# Variants of a minibinder against ribosomal protein S18-alanine N-acetyltransferase

The target was ribosomal protein S18-alanine N-acetyltransferase from Methanosarcinaceae.

Target sequence: MNIRIRRFNPDDFEEVLYIESESFAEHNPFAYMHFYEMHGDMFLVAEYLGLIVGFIVGYRLNDSEGRVFSLAVREDFQRKGVGTMLLDSLFKVFYLNLLKYATLEVRASNIKARNLYSKMGFIPCWIEKNYYPDGEDGIIMKLKLSSYRFLNFDCSTSKIETILTKDFGKTDD

Starting binder sequence: MSKAERELRAAQEELKAARGDDEGQWEAMERVYRTIKRATMKDLDDNKGLILEIFALIEELRQ

Predicted complex (target, then binder):
């Protein structure tokens, strides 16, 4: 499967909103343009044959931590590694920005996602009671980026790695 | 006043006080983003103007 991970651009906005509305009961469509403007290097899309099939949004939490704000994959592309590719790509951005940790929140009941995050190296840190609007608890998880092993994608691996390395390694602030 | 509105107004005041304070700005921005992420659609609609004001302030401070 030839999945390309690249930065979001405004032309992707309607497809991203569609995926977001499919994936979340609560959604905040007007925040995505703010994230594009402020955190655009941390707003990535997964593209397959010219179609957007998933996206991830992160931001810098502080001097040492990056946070996953939103991650969604089209239902017909779930369980095919797209979410893993998006996370791996965002971790590369965090790492190149000299961040030490990636963090996220997940529903306590979402065992599949929690198992995926644990396999990637996330460790549960605490529980946020009544975090979600329906009263469900959220699990806060952290991953130490210095211990993370970056993935080598099967399709177009060297091209994907080259694009990501070029994009991340050339930016100075 | 809803919990979301209280959190957003508190974060807005923290941002105003954090001019020139990089760490304080990051902390306030996190409070904004967490509040937005967990807010209901009603809370977001009720606070749209305040959220846009806060985004504008963040964009000003982080230029």
């Amino acid at each position: 499967m030839n999945i390309r991970i690249r930065r979001f651009n405004p032309d992707d906005f309607e497809e991203v909103l569609y995926i977001e509305s499919e994936s979340f009961a609560e959604h905040n469509p007007f925040a995505y343009m703010h994230f594009y403007e402020m955190h655009g290097d941390m707003f990535l899309v997964a593209e397959y044959l010219g179609l957007i099939v998933g996206f991830i949004v992160g931001y810098r939490l502080n001097d040492s931590e990056g946070r996953v704000f939103s991650l969604a994959v089209r239902e017909d592309f779930q369980r095919k590694g797209v979410g893993t590719m998006l996370l791996d790509s965002l971790f590369k951005v965090f790492y190149l920005n000299l961040l030490k940790y990636a963090t996220l929140e997940v529903r306590a009941s979402n065992i599949k996602a929690r198992n995926l995050y644990s396999k990637m190296g996330f460790i549960p840190c605490w529980i946020e009671k009544n975090y979600y609007p329906d009263g469900e608890d959220g699990i806060i998880m952290k991953l130490k980026l210095s211990s993370y092993r970056f993935l080598n994608f099967d399709c177009s691996t060297s091209k994907i790695e080259t694009i990501l390395t070029k994009d991340f390694g050339k930016t100075d602030d | 006043m809803s919990k979301a509105e209280r959190e957003l107004r508190a974060a807005q005041e923290e941002l105003k006080a954090a001019r020139g304070d990089d760490e304080g700005q990051w902390e306030a921005m996190e409070r904004v983003y967490r509040t937005i992420k967990r807010a209901t659609m009603k809370d977001l609609d009720d606070n749209k103007g305040l959220i846009l004001e806060i985004f504008a302030l963040i964009e000003e401070l982080r230029q």

All structures and binding effects here were predicted by a model, so experiments might show something different.

1. The first mutant, F55I, ranked far lower than the starting design. Phe55, on the binder's third helix, had rested against the target's Ala31 and His34. With isoleucine there, the model could not place the binder reliably. Isoleucine is also hydrophobic, but its shorter, branched side chain probably could not cover the surface as a flat ring did.

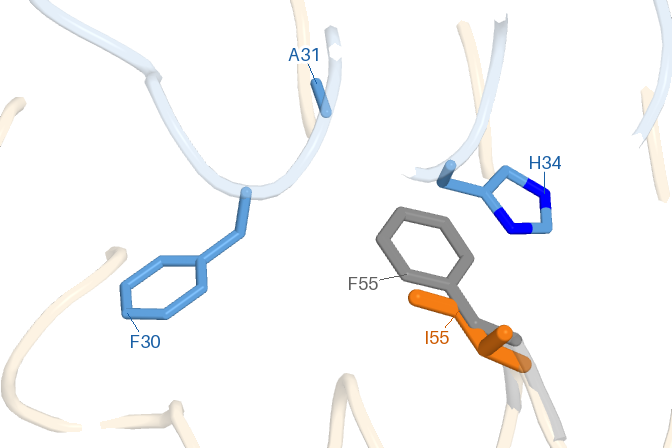
F55I is shown beside target Phe30, Ala31 and His34, with the old side chain in gray, the new one in orange and the target's residues in blue. Only one of the repeated predictions is pictured each time, with dashes for its possible hydrogen bonds; a bond that most other predictions lack is treated as absent in the text.

2. With R38E and R62A together, the binder was much less likely to bind than the start, by the model. Binder Arg38 had lain against target Tyr131, and binder Arg62 against target Met38. One edit reversed a charge and the other removed most of a side chain. No dependable complex emerged, and either edit, or both, could have been responsible.

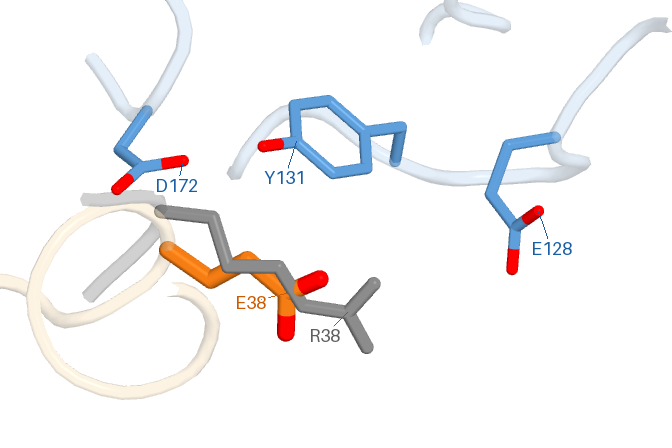
R38E is shown with target Glu128, Tyr131 and Asp172.

3. The Y33F mutant was expected to be a far weaker binder than the start. Tyr33, on the binder's second helix, had hydrogen-bonded to target His34 and His39 while nestling among target His34, Phe35 and Tyr59. Phenylalanine lacks only the hydroxyl, yet the binding arrangement became uncertain, which suggested that those hydrogen bonds mattered greatly.

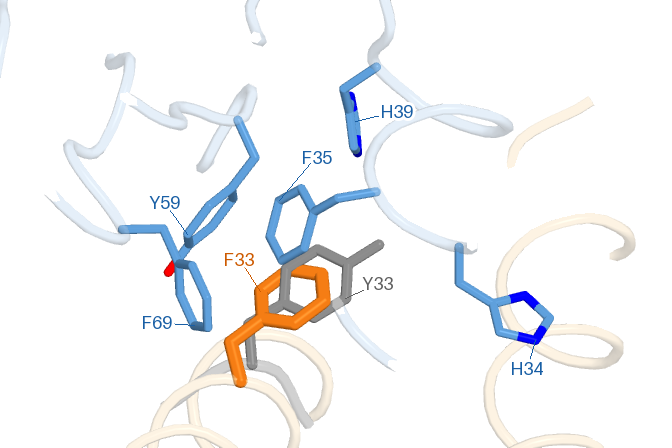
Y33F is shown among target His34, Phe35, His39, Tyr59 and Phe69.

4. E30D, also on the second helix, ranked far higher than the start and became the best design so far. Like the glutamate before it, binder Asp30 made a salt bridge to target Arg67, hydrogen-bonded to target Tyr59 and touched target Leu61. It also packed against Tyr59 and no longer lay close to the target's negative Glu105. Nearby, binder Arg34 gained contact with target Arg67 and Glu105, and binder Arg38 with target Tyr132. The shorter acid probably eased repulsion and let the helix settle more snugly.

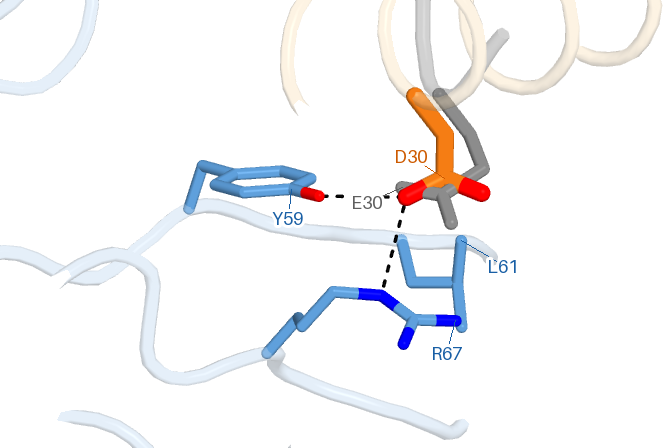
E30D is shown with target Tyr59, Leu61 and Arg67.

5. E59M ranked about level with the best design so far and was not kept. On the third helix, binder Glu59 had hydrogen-bonded to target His34 and touched target Met38, but sat near the like charge of target Glu37. Methionine gave up the bond and leaned on Glu37 and Met38, while binder Ile58 also reached Met38. The gains and losses may have cancelled, or all may have been small.

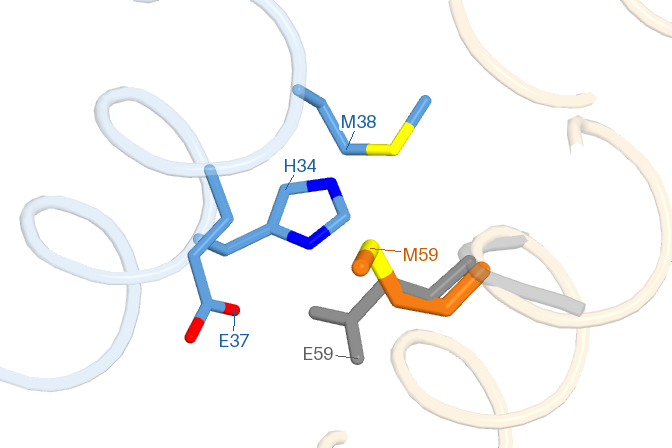
E59M is shown with target His34, Glu37 and Met38.

6. F55Y gave a mutant expected to bind more weakly than the best design so far. Binder Phe55 had by now been touching target Phe30 as well as Ala31 and His34. Tyrosine kept the last two but lost Phe30, as did binder Ile51. The added hydroxyl seemed to disturb the fit around this hydrophobic patch.

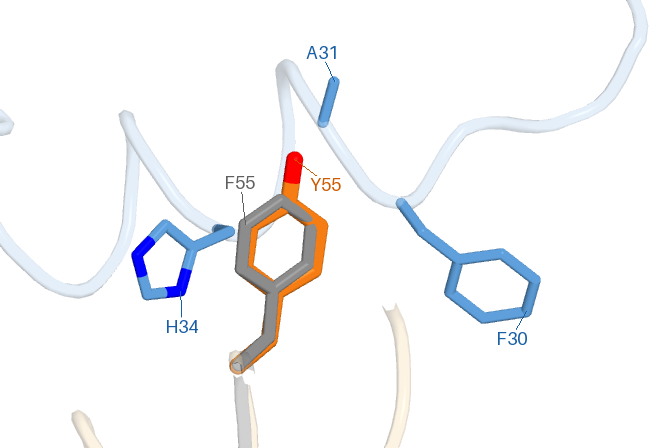
F55Y is shown with target Phe30, Ala31 and His34.

7. By the model, E59S was about as likely to bind as the best design so far, which stayed in place. The serine lost the hydrogen bond to target His34, avoided the charge of target Glu37 and only grazed target Met38, which binder Ile58 now touched. That so small a residue would serve suggested that binder position 59 contributed little overall.

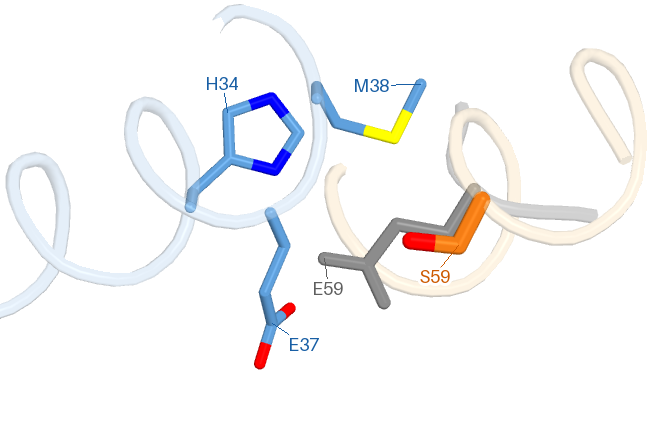
E59S is shown with target His34, Glu37 and Met38.

8. The third-helix pair I51W and I58R ranked lower than the best design so far. Binder Trp51 kept its contact with target Phe30 and added Asn28, while binder Arg58 kept target His34 and added Met38. Binder Arg62 also gained a hydrogen bond to the backbone of target Glu37. However, binder Arg34 stopped packing against target Arg67, and binder Glu59 lost its bond to target His34. The bulkier residues may have shifted the interface, though their separate effects were unknown.

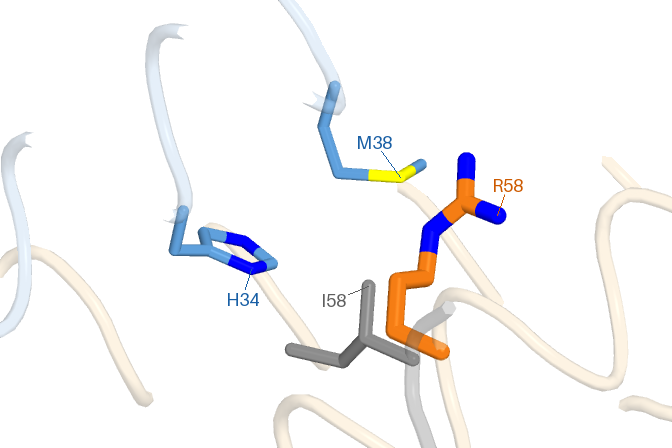
I58R is shown with target His34 and Met38.

9. The M41Q mutant was expected to be a stronger binder, and it became the best design so far, with E30D retained. At the start of the third helix, binder Met41 had simply rested on target His27, a loop residue. Glutamine instead hydrogen-bonded to that residue's backbone, and its amide probably suited the polar main chain better. Elsewhere, binder Ile58 met target Met38, and binder Glu59 was no longer close to target Glu37.

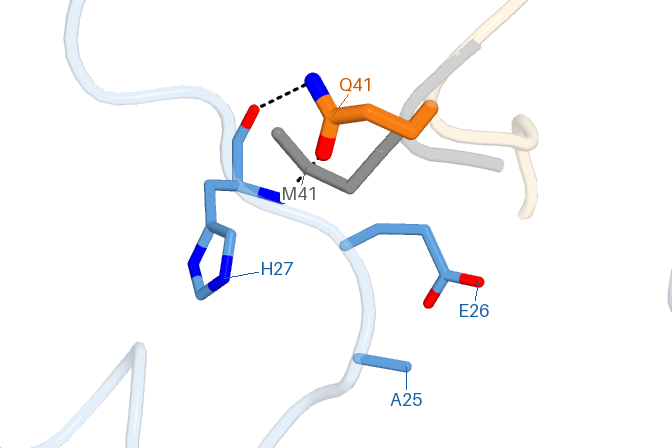
M41Q is shown with target Ala25, Glu26 and His27.

10. Combining I36A with F55N made binding far less likely, by the model, than for the best design so far. Binder Ile36 had only brushed target Asn28, whereas binder Phe55 had covered target Phe30, Ala31 and His34. The mutant found no convincing position on the target. Losing the ring was the likelier cause, given the earlier edits at position 55, but this pair could not establish that.

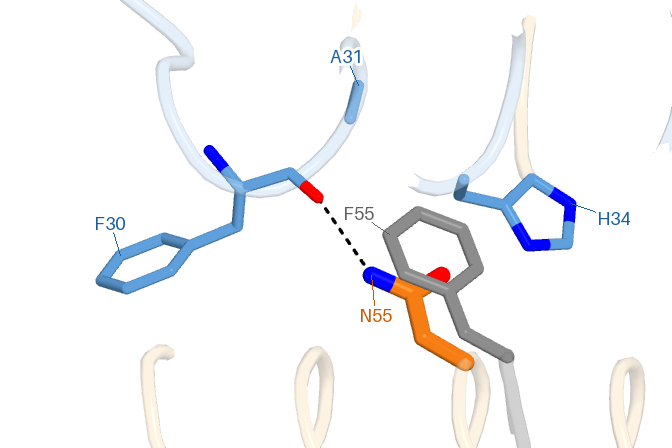
F55N is shown with target Phe30, Ala31 and His34.

11. E59Q ranked much the same as the best design so far and was not carried forward. The binder's glutamine stayed against target Met38 but made no hydrogen bond to target His34. As with methionine and serine, that bond appeared dispensable.

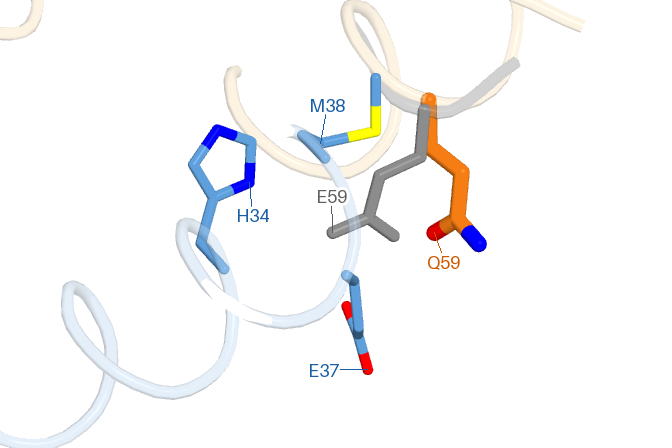
E59Q is shown with target His34, Glu37 and Met38.

12. A mutant carrying Y33H and L44H ranked far below the best design so far. Binder Tyr33 had bonded to target His34 and His39, with target Phe35, Tyr59 and Phe69 around it, and binder Leu44 had touched target Asn28. The new complex was too uncertain to interpret. Histidine was probably too short to replace tyrosine, although the leucine edit may also have contributed.

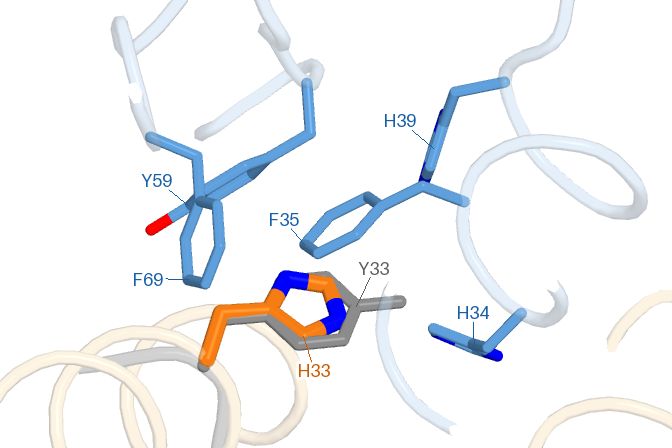
Y33H is shown among target His34, Phe35, His39, Tyr59 and Phe69.

13. D30N was expected to yield a weaker binder than the best design so far. Asparagine is about the size of aspartate but uncharged. It lost the salt bridge to target Arg67 and the contacts with target Tyr59, while staying against target Leu61 and bonding to its backbone. Binder Arg34 also ceased packing against Arg67. The negative charge therefore seemed to matter, as well as the short length.

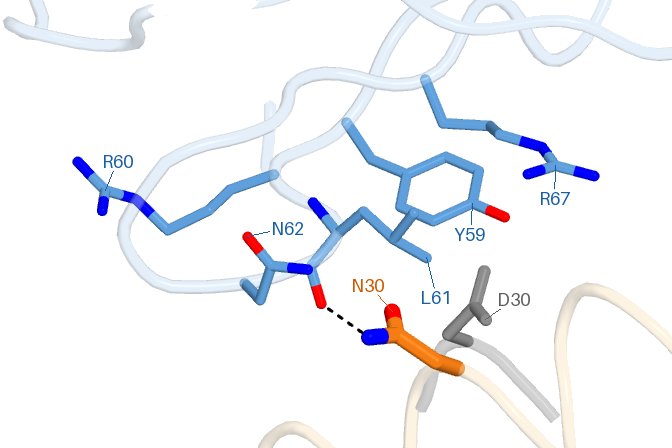
D30N is shown with target Tyr59, Arg60, Leu61, Asn62 and Arg67.

14. D30M ranked far lower than the best design so far, and the model settled on no trustworthy complex. Long and nonpolar, methionine could not reproduce the aspartate's salt bridge to target Arg67 and was a poor hydrogen-bond partner for target Tyr59. Its extra length may explain why it fared worse than asparagine.

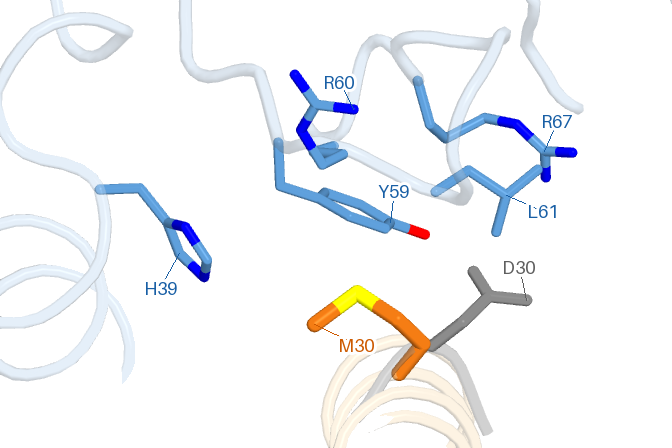
D30M is shown with target His39, Tyr59, Arg60, Leu61 and Arg67.

15. With E23R and E27A, the mutant was more likely to bind, by the model, and became the best design so far. Neither glutamate, on the binder's second helix, had made a lasting contact with the target. Arg23 now formed a salt bridge with Asp63 in a target loop, while Ala27 lightly touched target Leu61. The new charge pair was a plausible reason, but removing an acid at position 27 may also have helped, and neither edit was tried alone.

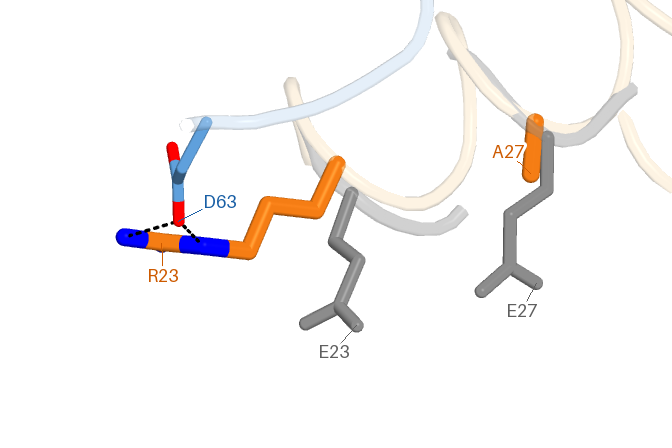
E23R and E27A are shown with target Asp63.

16. R34H ranked lower than the best design so far. Binder Arg34 had formed a salt bridge with target Glu105 and lain against target Arg67 despite their like charges. Histidine instead hydrogen-bonded to target Arg67 and Tyr131 and packed against the latter. Binder Lys37 took up a salt bridge with Glu105, while binder Arg38 lost target Tyr132. The new bonds apparently did not make up for arginine's reach and charge.

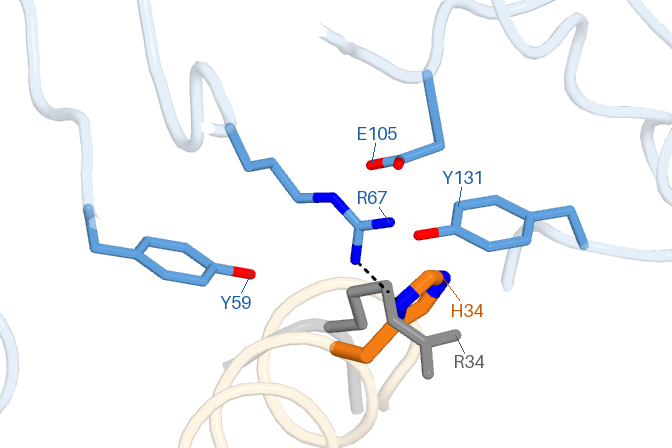
R34H is shown with target Tyr59, Arg67, Glu105 and Tyr131.

The best design overall was mutant 15, which carried E23R, E27A, E30D and M41Q. It ranked far higher than the start, and its interface was predicted with confidence.

Final binder sequence: MSKAERELRAAQEELKAARGDDRGQWAAMDRVYRTIKRATQKDLDDNKGLILEIFALIEELRQ

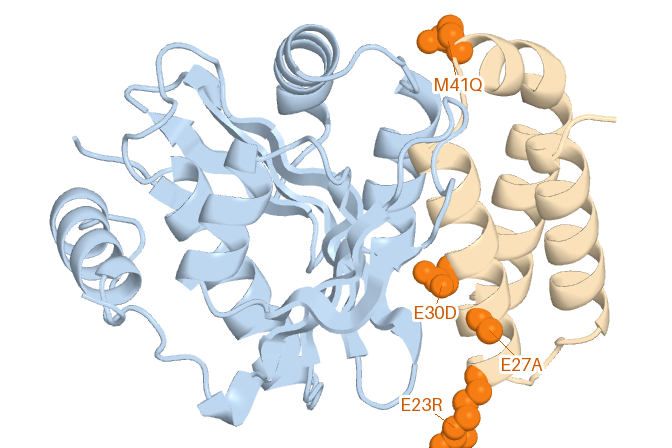
The whole final complex is shown with the target in pale blue, the binder in pale orange and the side chains that differ from the start as orange spheres.

Against this target, the predictions favored an interface carried by binder positions 30, 33 and 55. Position 30 did best as a short acid facing target Arg67 and Tyr59. Position 33 called for tyrosine, with its ring among the target's aromatic residues and its hydroxyl available to target His34 and His39. Position 55 did best as phenylalanine over target Phe30, Ala31 and His34.

Around that core, the model preferred binder Arg34 beside target Glu105, binder Gln41 at the backbone of target His27, and binder Arg23 near target Asp63, together with binder Ala27. Binder position 59 tolerated every replacement tried. The predictions argued against a longer or uncharged residue at 30, and against even conservative swaps at 33 and 55. They also disfavored enlarging binder positions 51 and 58 together, or replacing the arginines at 38 and 62 with glutamate and alanine at once.